The target is a bacterial YtkA-like domain-containing protein, possibly a single domain of it. The site is a patch of strands and loops, and the binder is an antibody Fv.

Target sequence: MQVSKHISIIWTFLFLISCNENNTLSPQFEPEITNNTDSFEFQATGVNNVTQTLTYTWENTGTQANINQASIITSGSATLKIEDTNGEVVYQKDLKENGNFSSVFGFSGDWKITVTLSKMSGDINFRVEKSTP

Starting Fv: VH: DVQLQESGPSLVKPSQTLSLTCSVTGDSITSRFWSWIRKFPGNRLEYMGYVSRSGSTKYNPSLKSRISITRDTSKNQYYLDLNSVTTEDTATYYCANGSLRYWGQGTLVTVSA VL: DIVLTQSPATLSVTPGNSVSLSCRASQSVDQGLHWYQQKSHESPRLLIKFASQLESGIPSRFSGSGSGTDFTLSINSVETEDFGMYFCQQTYGSKRTFGGGTKLEIK

Here is the predicted structure of the unmutated complex.
């Protein structure tokens, strides 16, 4: 059936291009997370056009956190927000701003880490640690 | 505007369970952590514990074997259960949010035979 | 346990004078030290959070200072509505303890 083979190839090109390029439904990417009491690490490499909000519960036994950000954002945007156990925002920064930062004071307990990606491509690396006097 | 109100019995017999309810209005119970505090005769305050935004709990170690803090998100309420009470548990019991900015009026619970 | 020792236990003052109340922690609590006022028949009222941050709606005559183990609540020009009990509380880590209180009374 030579004709059916030709017809399959032609319409397969049209449908294949349409179906295979649906990046709006990309599955969750799988960042590497280390989540211990007083120490949280997030790493994702080769991120490609991801739109997603990720939230994590992180136990901080202190009143402040130190944040190290070391990301490469090639397109889109990525933000980090941290809320203390009371739900007060103690840190909010664009992940492209690399360096060492400190949160404002917050209440100890379960802190919430929110990573918001919008059509983001690049590499994300950050660490959140309990501040020690 | 956040408001908290304690409710429950004012008199409990020794060895029974003290059970209190805190009704919260003006905020969702899942948006903050919520605490129980008590004030003994003689003006001594004791932090009893909390339930977190995720529903996890932390308790004062001196109470850990006897205390339970739970919540019902559909009623916007959280609860204190204190088992095996003695006369030393006589106190005014307060519910409060986690930063202790908003407090209930307090309810006196007397433990006596 | 982190023990908070408040001194003096009672402080008598004539209105218009300034006072300082002390709270000493048995180990460092960093900046996780808070101050409350409780008047007779009222619930406690948050005055100062994180050692020195004045809570919204609290008069500016109240101020807090200190870090680590030694903390002070200051009241500049005490007014008649200021009499009552004052408590410090630490929230470093999950353990949350109160001091024994200082009674501020009219001289």

Numbering is sequential along each chain; H: and L: mark heavy and light chain residues, and target residues have no prefix. All structures and binding outcomes here are computational predictions, and none has been measured.

At the start, the heavy chain meets the T85–G87 loop and E59, while the light chain covers F105–S108 and reaches T61, G62, K130 and P133. Each mutant is compared with the parent sequence, meaning the best design so far.

The first mutant combines H:R32T and H:G98N. Both original residues graze N86, and the arginine also brushes E88. Predicted binding is reduced. No reliable pose emerges, so neither substitution can be singled out.

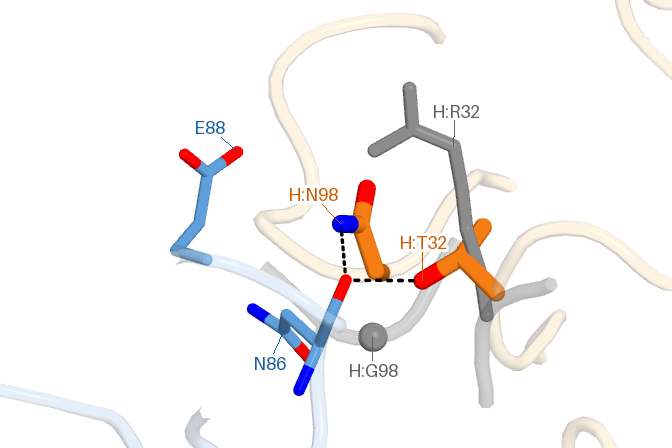
H:R32T and H:G98N near N86 and E88, with old side chains in gray, new ones in orange and target residues in blue. These views use one predicted model apiece and draw its polar contacts as dashes; some don't hold up in repeat predictions, and the text doesn't count them.

L:S94F replaces a CDR-L3 serine that has no steady target contact. Predicted binding is essentially unchanged. The ring lies against E59, T61 and G109, so it fits, but the extra packing brings no clear gain and the serine stays.

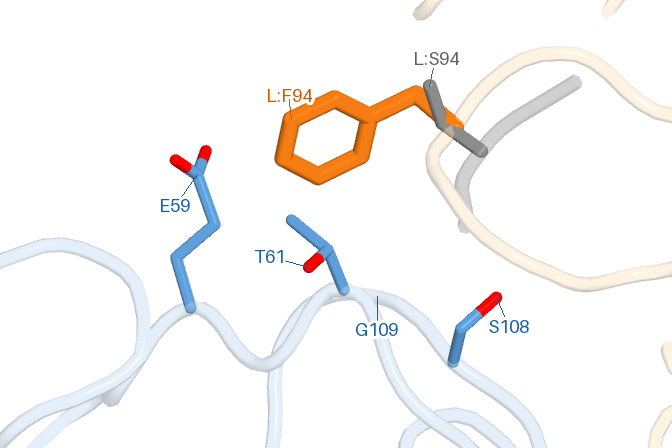
L:S94F with E59, T61, S108 and G109.

L:T91S removes a methyl group from a residue that packs against F107 and hydrogen-bonds through its backbone to S108. This mutant is expected to be a weaker binder. Its placement is too uncertain to show why, and the parent sequence is kept.

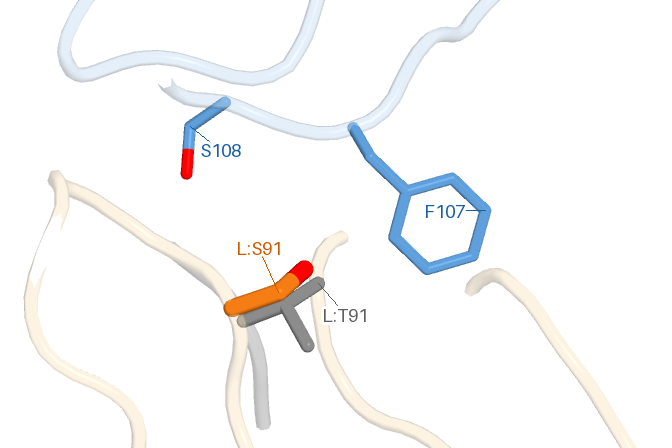
L:T91S beside F107 and S108.

The next mutant carries H:S31D, H:S52N, H:G98E and L:G93A. H:S31 skims N86 and G87, H:S52 has no steady contact, H:G98 grazes N86, and the backbone of L:G93 hydrogen-bonds to T61 and S108. The set is predicted to impair binding severely, and the complex cannot be modelled with confidence. New acids near an acidic loop, or lost glycine flexibility, could be responsible.

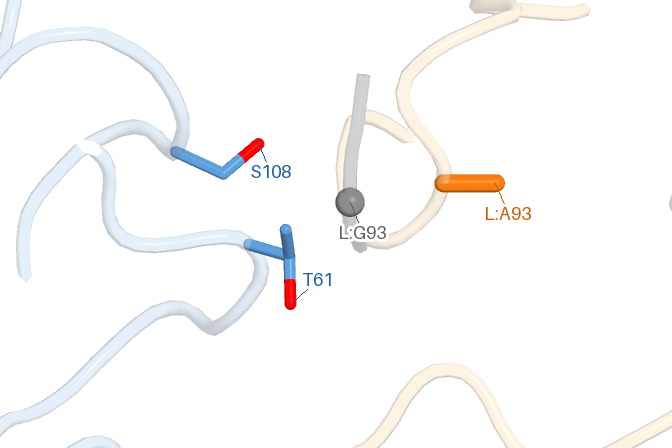
L:G93A with T61 and S108.

H:S54G changes a serine with no steady contact, and its partner L:D30N neutralizes an aspartate resting on P133. Predicted binding is greatly reduced. With no dependable pose, the cost of these modest-looking changes is unexplained.

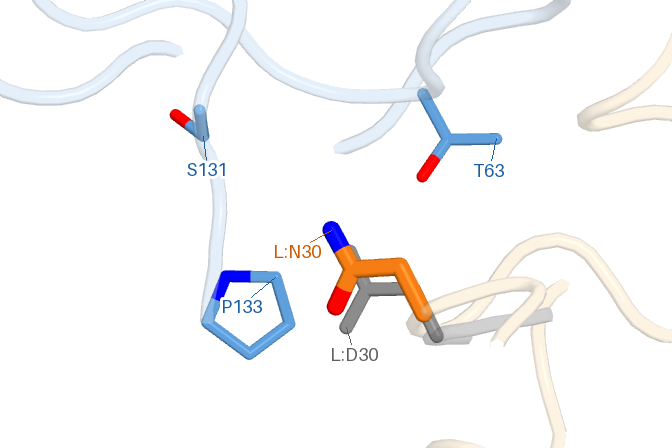
L:D30N near T63, S131 and P133.

L:D30H alters the same P133 contact, together with L:F50L, whose original ring lies across F105, G106 and F107. The mutant is expected to be a much weaker binder, again without a trustworthy pose. Lost aromatic packing is a plausible cause, though this pair cannot separate it from loss of the aspartate.

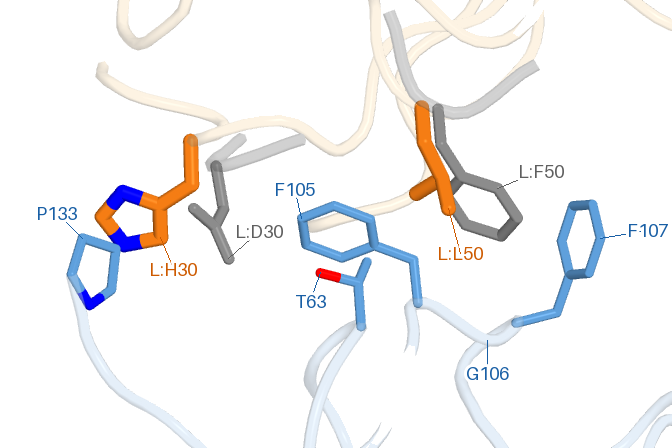
L:F50L and L:D30H, laid onto the earlier design's pose, with T63, F105, G106, F107 and P133.

H:F33G removes a CDR-H1 ring that packs against T85 and N86, while H:R53W replaces a CDR-H2 arginine lying against G87. Predicted binding is greatly improved, and this becomes the parent sequence. H:G33 forms a backbone-to-backbone hydrogen bond with N86. H:W53 packs against T57, T85, W111 and K112 and hydrogen-bonds to the backbones of T85 and D110. H:R32 gains a bond to the G87 backbone, while L:R96 loses its bond to the S108 backbone. Removing one ring may let the target loop approach while the other ring fills the neighbouring surface, but neither substitution is tested alone.

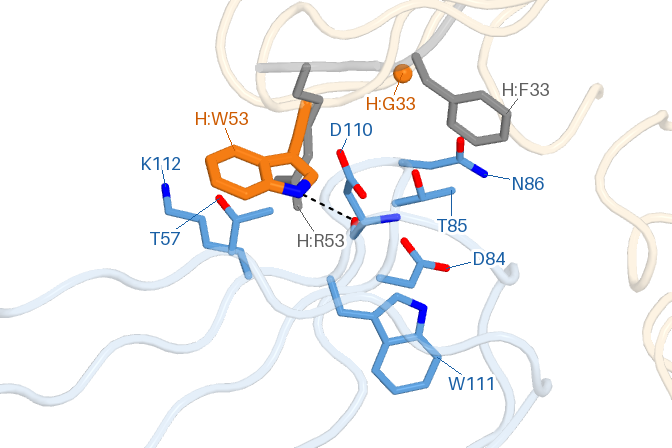
H:R53W and H:F33G with T57, T85, N86, D110, W111 and K112.

H:W53H shrinks that tryptophan, alongside L:G32R, L:G93A and L:R96K. In the parent sequence, L:G32 grazes T63, L:G93 now only brushes S108, and L:R96 lightly touches T85, N86, F107 and S108. The combination is predicted to impair binding sharply. Histidine keeps T85, K112 and the D110 bond but loses T57, W111 and the T85 backbone bond. L:R32 reaches T61, T63 and S108, yet L:A93 and L:K96 make no steady contact, and the H:R32–G87 and L:T91–S108 bonds disappear. The smaller ring probably contributes, though the blame cannot be divided.

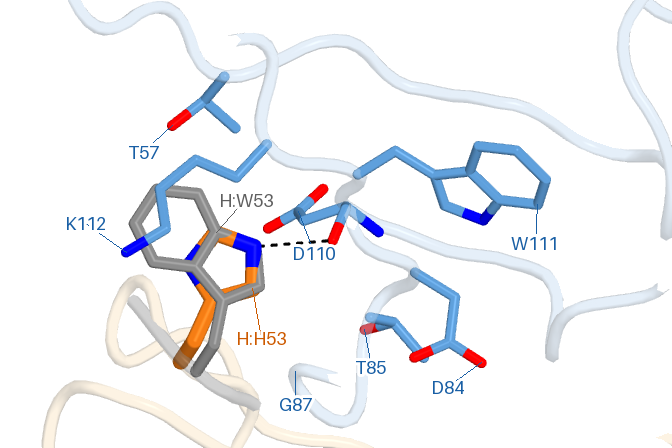
H:W53H with T57, T85, D110, W111 and K112.

H:R32K replaces an arginine that now bonds to the G87 backbone and forms a salt bridge with E88. The mutant is expected to be a stronger binder and is carried forward. Lysine gives up both interactions and merely grazes N86, but H:Y50 now packs against T85, H:S52 hydrogen-bonds to D110, and H:W53 adds packing there. The benefit seems indirect, perhaps from a better seating of CDR-H2.

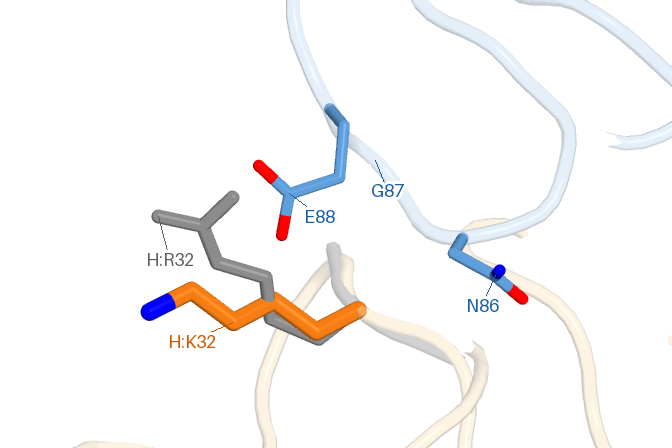
H:R32K near N86, G87 and E88.

H:K58Y changes a lysine that began in a salt bridge with E59 but now only brushes it. Predicted binding is about the same. Tyrosine finds no steady contact; L:R96 gains a hydrogen bond to S108, while the H:S56–D110 bond and L:F50 packing against T63 are lost. This position appears peripheral by now, and lysine stays.

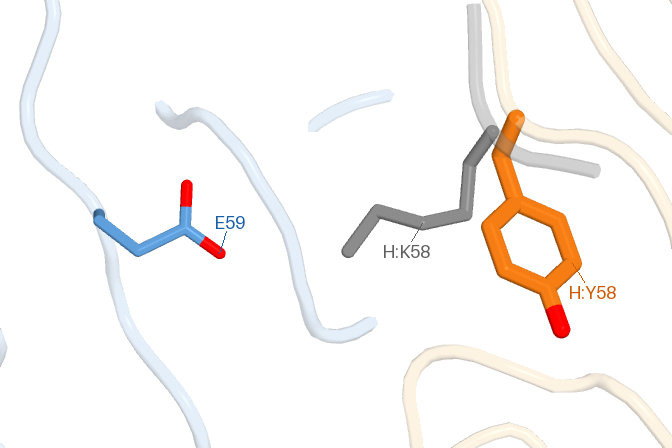
H:K58Y beside E59.

L:R96F puts an aromatic ring in place of an arginine in light contact with T85, F107 and S108. Predicted binding is reduced. The ring makes no steady contact, and the H:S52 bond and H:W53 packing at D110 go too. The arginine may help position neighbouring loops despite its faint direct contacts.

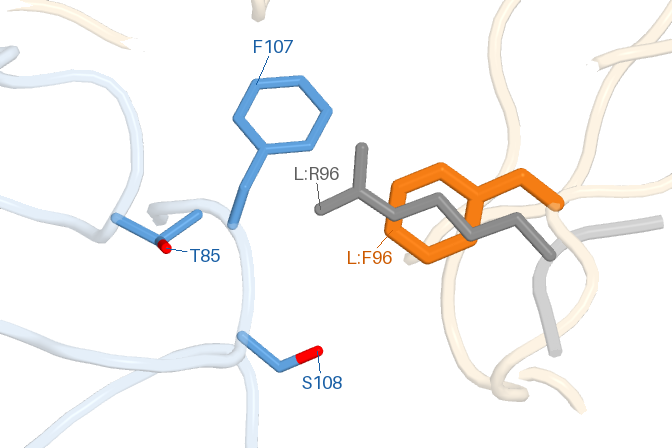
L:R96F with T85, F107 and S108.

H:S99T adds a methyl group to a CDR-H3 serine that packs against F107. Predicted binding is effectively unchanged, and serine is retained. Threonine also reaches N86 and E88, and L:R96 settles against F107, but H:W53 packing at D110 and L:F50 packing at T63 are lost. The gains and losses may simply cancel.

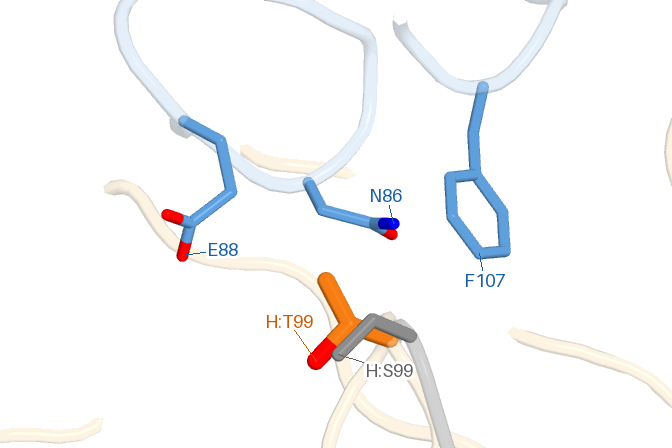
H:S99T with N86, E88 and F107.

Another mutant joins H:S56R, L:T91S, L:S94F and L:K95H. H:S56 hydrogen-bonds to D110, L:T91 holds F107 and S108, and neither L:S94 nor L:K95 has a steady contact. Together they are predicted to improve binding, giving a new parent sequence. H:R56 packs against D110 and forms a salt bridge with it. L:S91 keeps its contacts and adds a backbone-to-backbone bond with S108, L:F94 covers E59, T61, S108 and G109, and L:H95 has no steady partner. L:Y92 gains T63 and a bond to S108, and L:R96 packs against F107, while the H:Y50–T85 contact and the H:S52 and H:W53 contacts with D110 that came with H:R32K are lost. The salt bridge is an attractive explanation but is not isolated. Alone in the starting design, L:T91S was unfavorable and L:S94F neutral, so either context changes their effect or the other substitutions outweigh them.

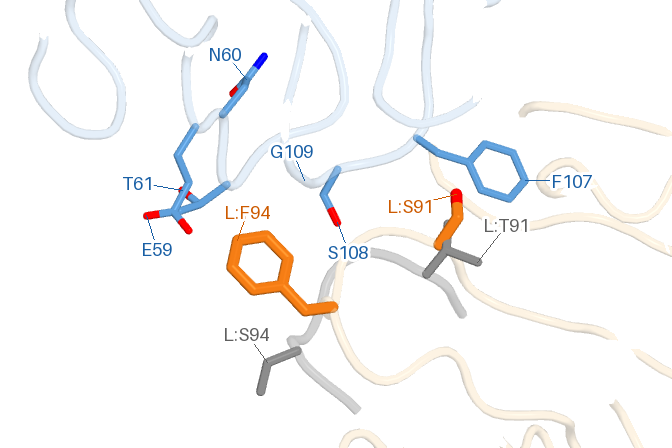
L:T91S and L:S94F with E59, T61, F107, S108 and G109.

L:F50L on its own replaces the CDR-L2 ring spanning F105, G106 and F107. Predicted binding is greatly reduced. Leucine keeps only F105, suggesting that this stretch needs a broad, flat side chain and that hydrophobicity alone is not enough.

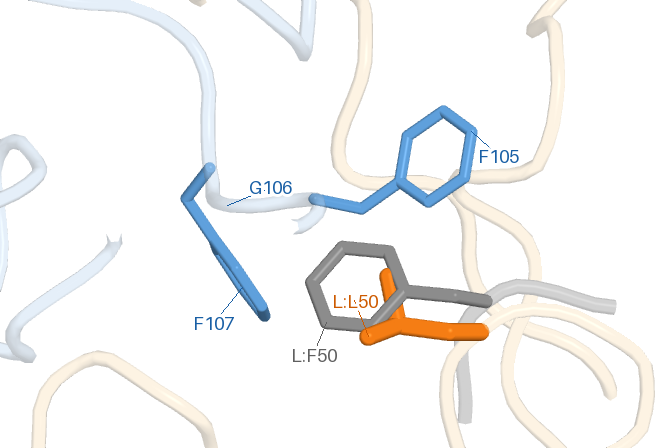
L:F50L against F105, G106 and F107.

The best design overall carries H:R32K, H:F33G, H:R53W, H:S56R, L:T91S, L:S94F and L:K95H. Its interface is modelled with confidence, and it is expected to be a much stronger binder than the starting Fv.

Final Fv: VH: DVQLQESGPSLVKPSQTLSLTCSVTGDSITSKGWSWIRKFPGNRLEYMGYVSWSGRTKYNPSLKSRISITRDTSKNQYYLDLNSVTTEDTATYYCANGSLRYWGQGTLVTVSA VL: DIVLTQSPATLSVTPGNSVSLSCRASQSVDQGLHWYQQKSHESPRLLIKFASQLESGIPSRFSGSGSGTDFTLSINSVETEDFGMYFCQQSYGFHRTFGGGTKLEIK

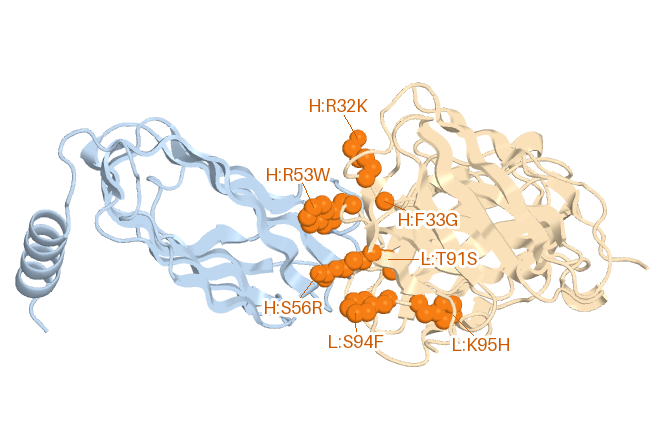
The final complex, with the target in pale blue, the binder in pale orange and side chains that differ from the start as orange spheres.

The predictions favor a binder with two aromatic anchors: L:F50 across F105–F107, and H:W53 against T57, T85, W111 and K112, paired with H:G33, whose backbone meets N86. L:H34, L:S91, L:R96 and H:S99 surround F107, while CDR-L3 supplies hydrogen bonds to S108. Lysine is preferred to arginine at H:32, and arginine to phenylalanine at L:96. H:R56 complements the charge of D110, though its support comes only from a combined mutant. Positions H:58, H:99 and L:94 tolerate the replacements tried, without clear gain from any alone. The predictions argue against leucine at L:50 and, less firmly, against shrinking H:W53 or replacing L:D30, L:G93 or H:G98, which fared poorly but only alongside other substitutions.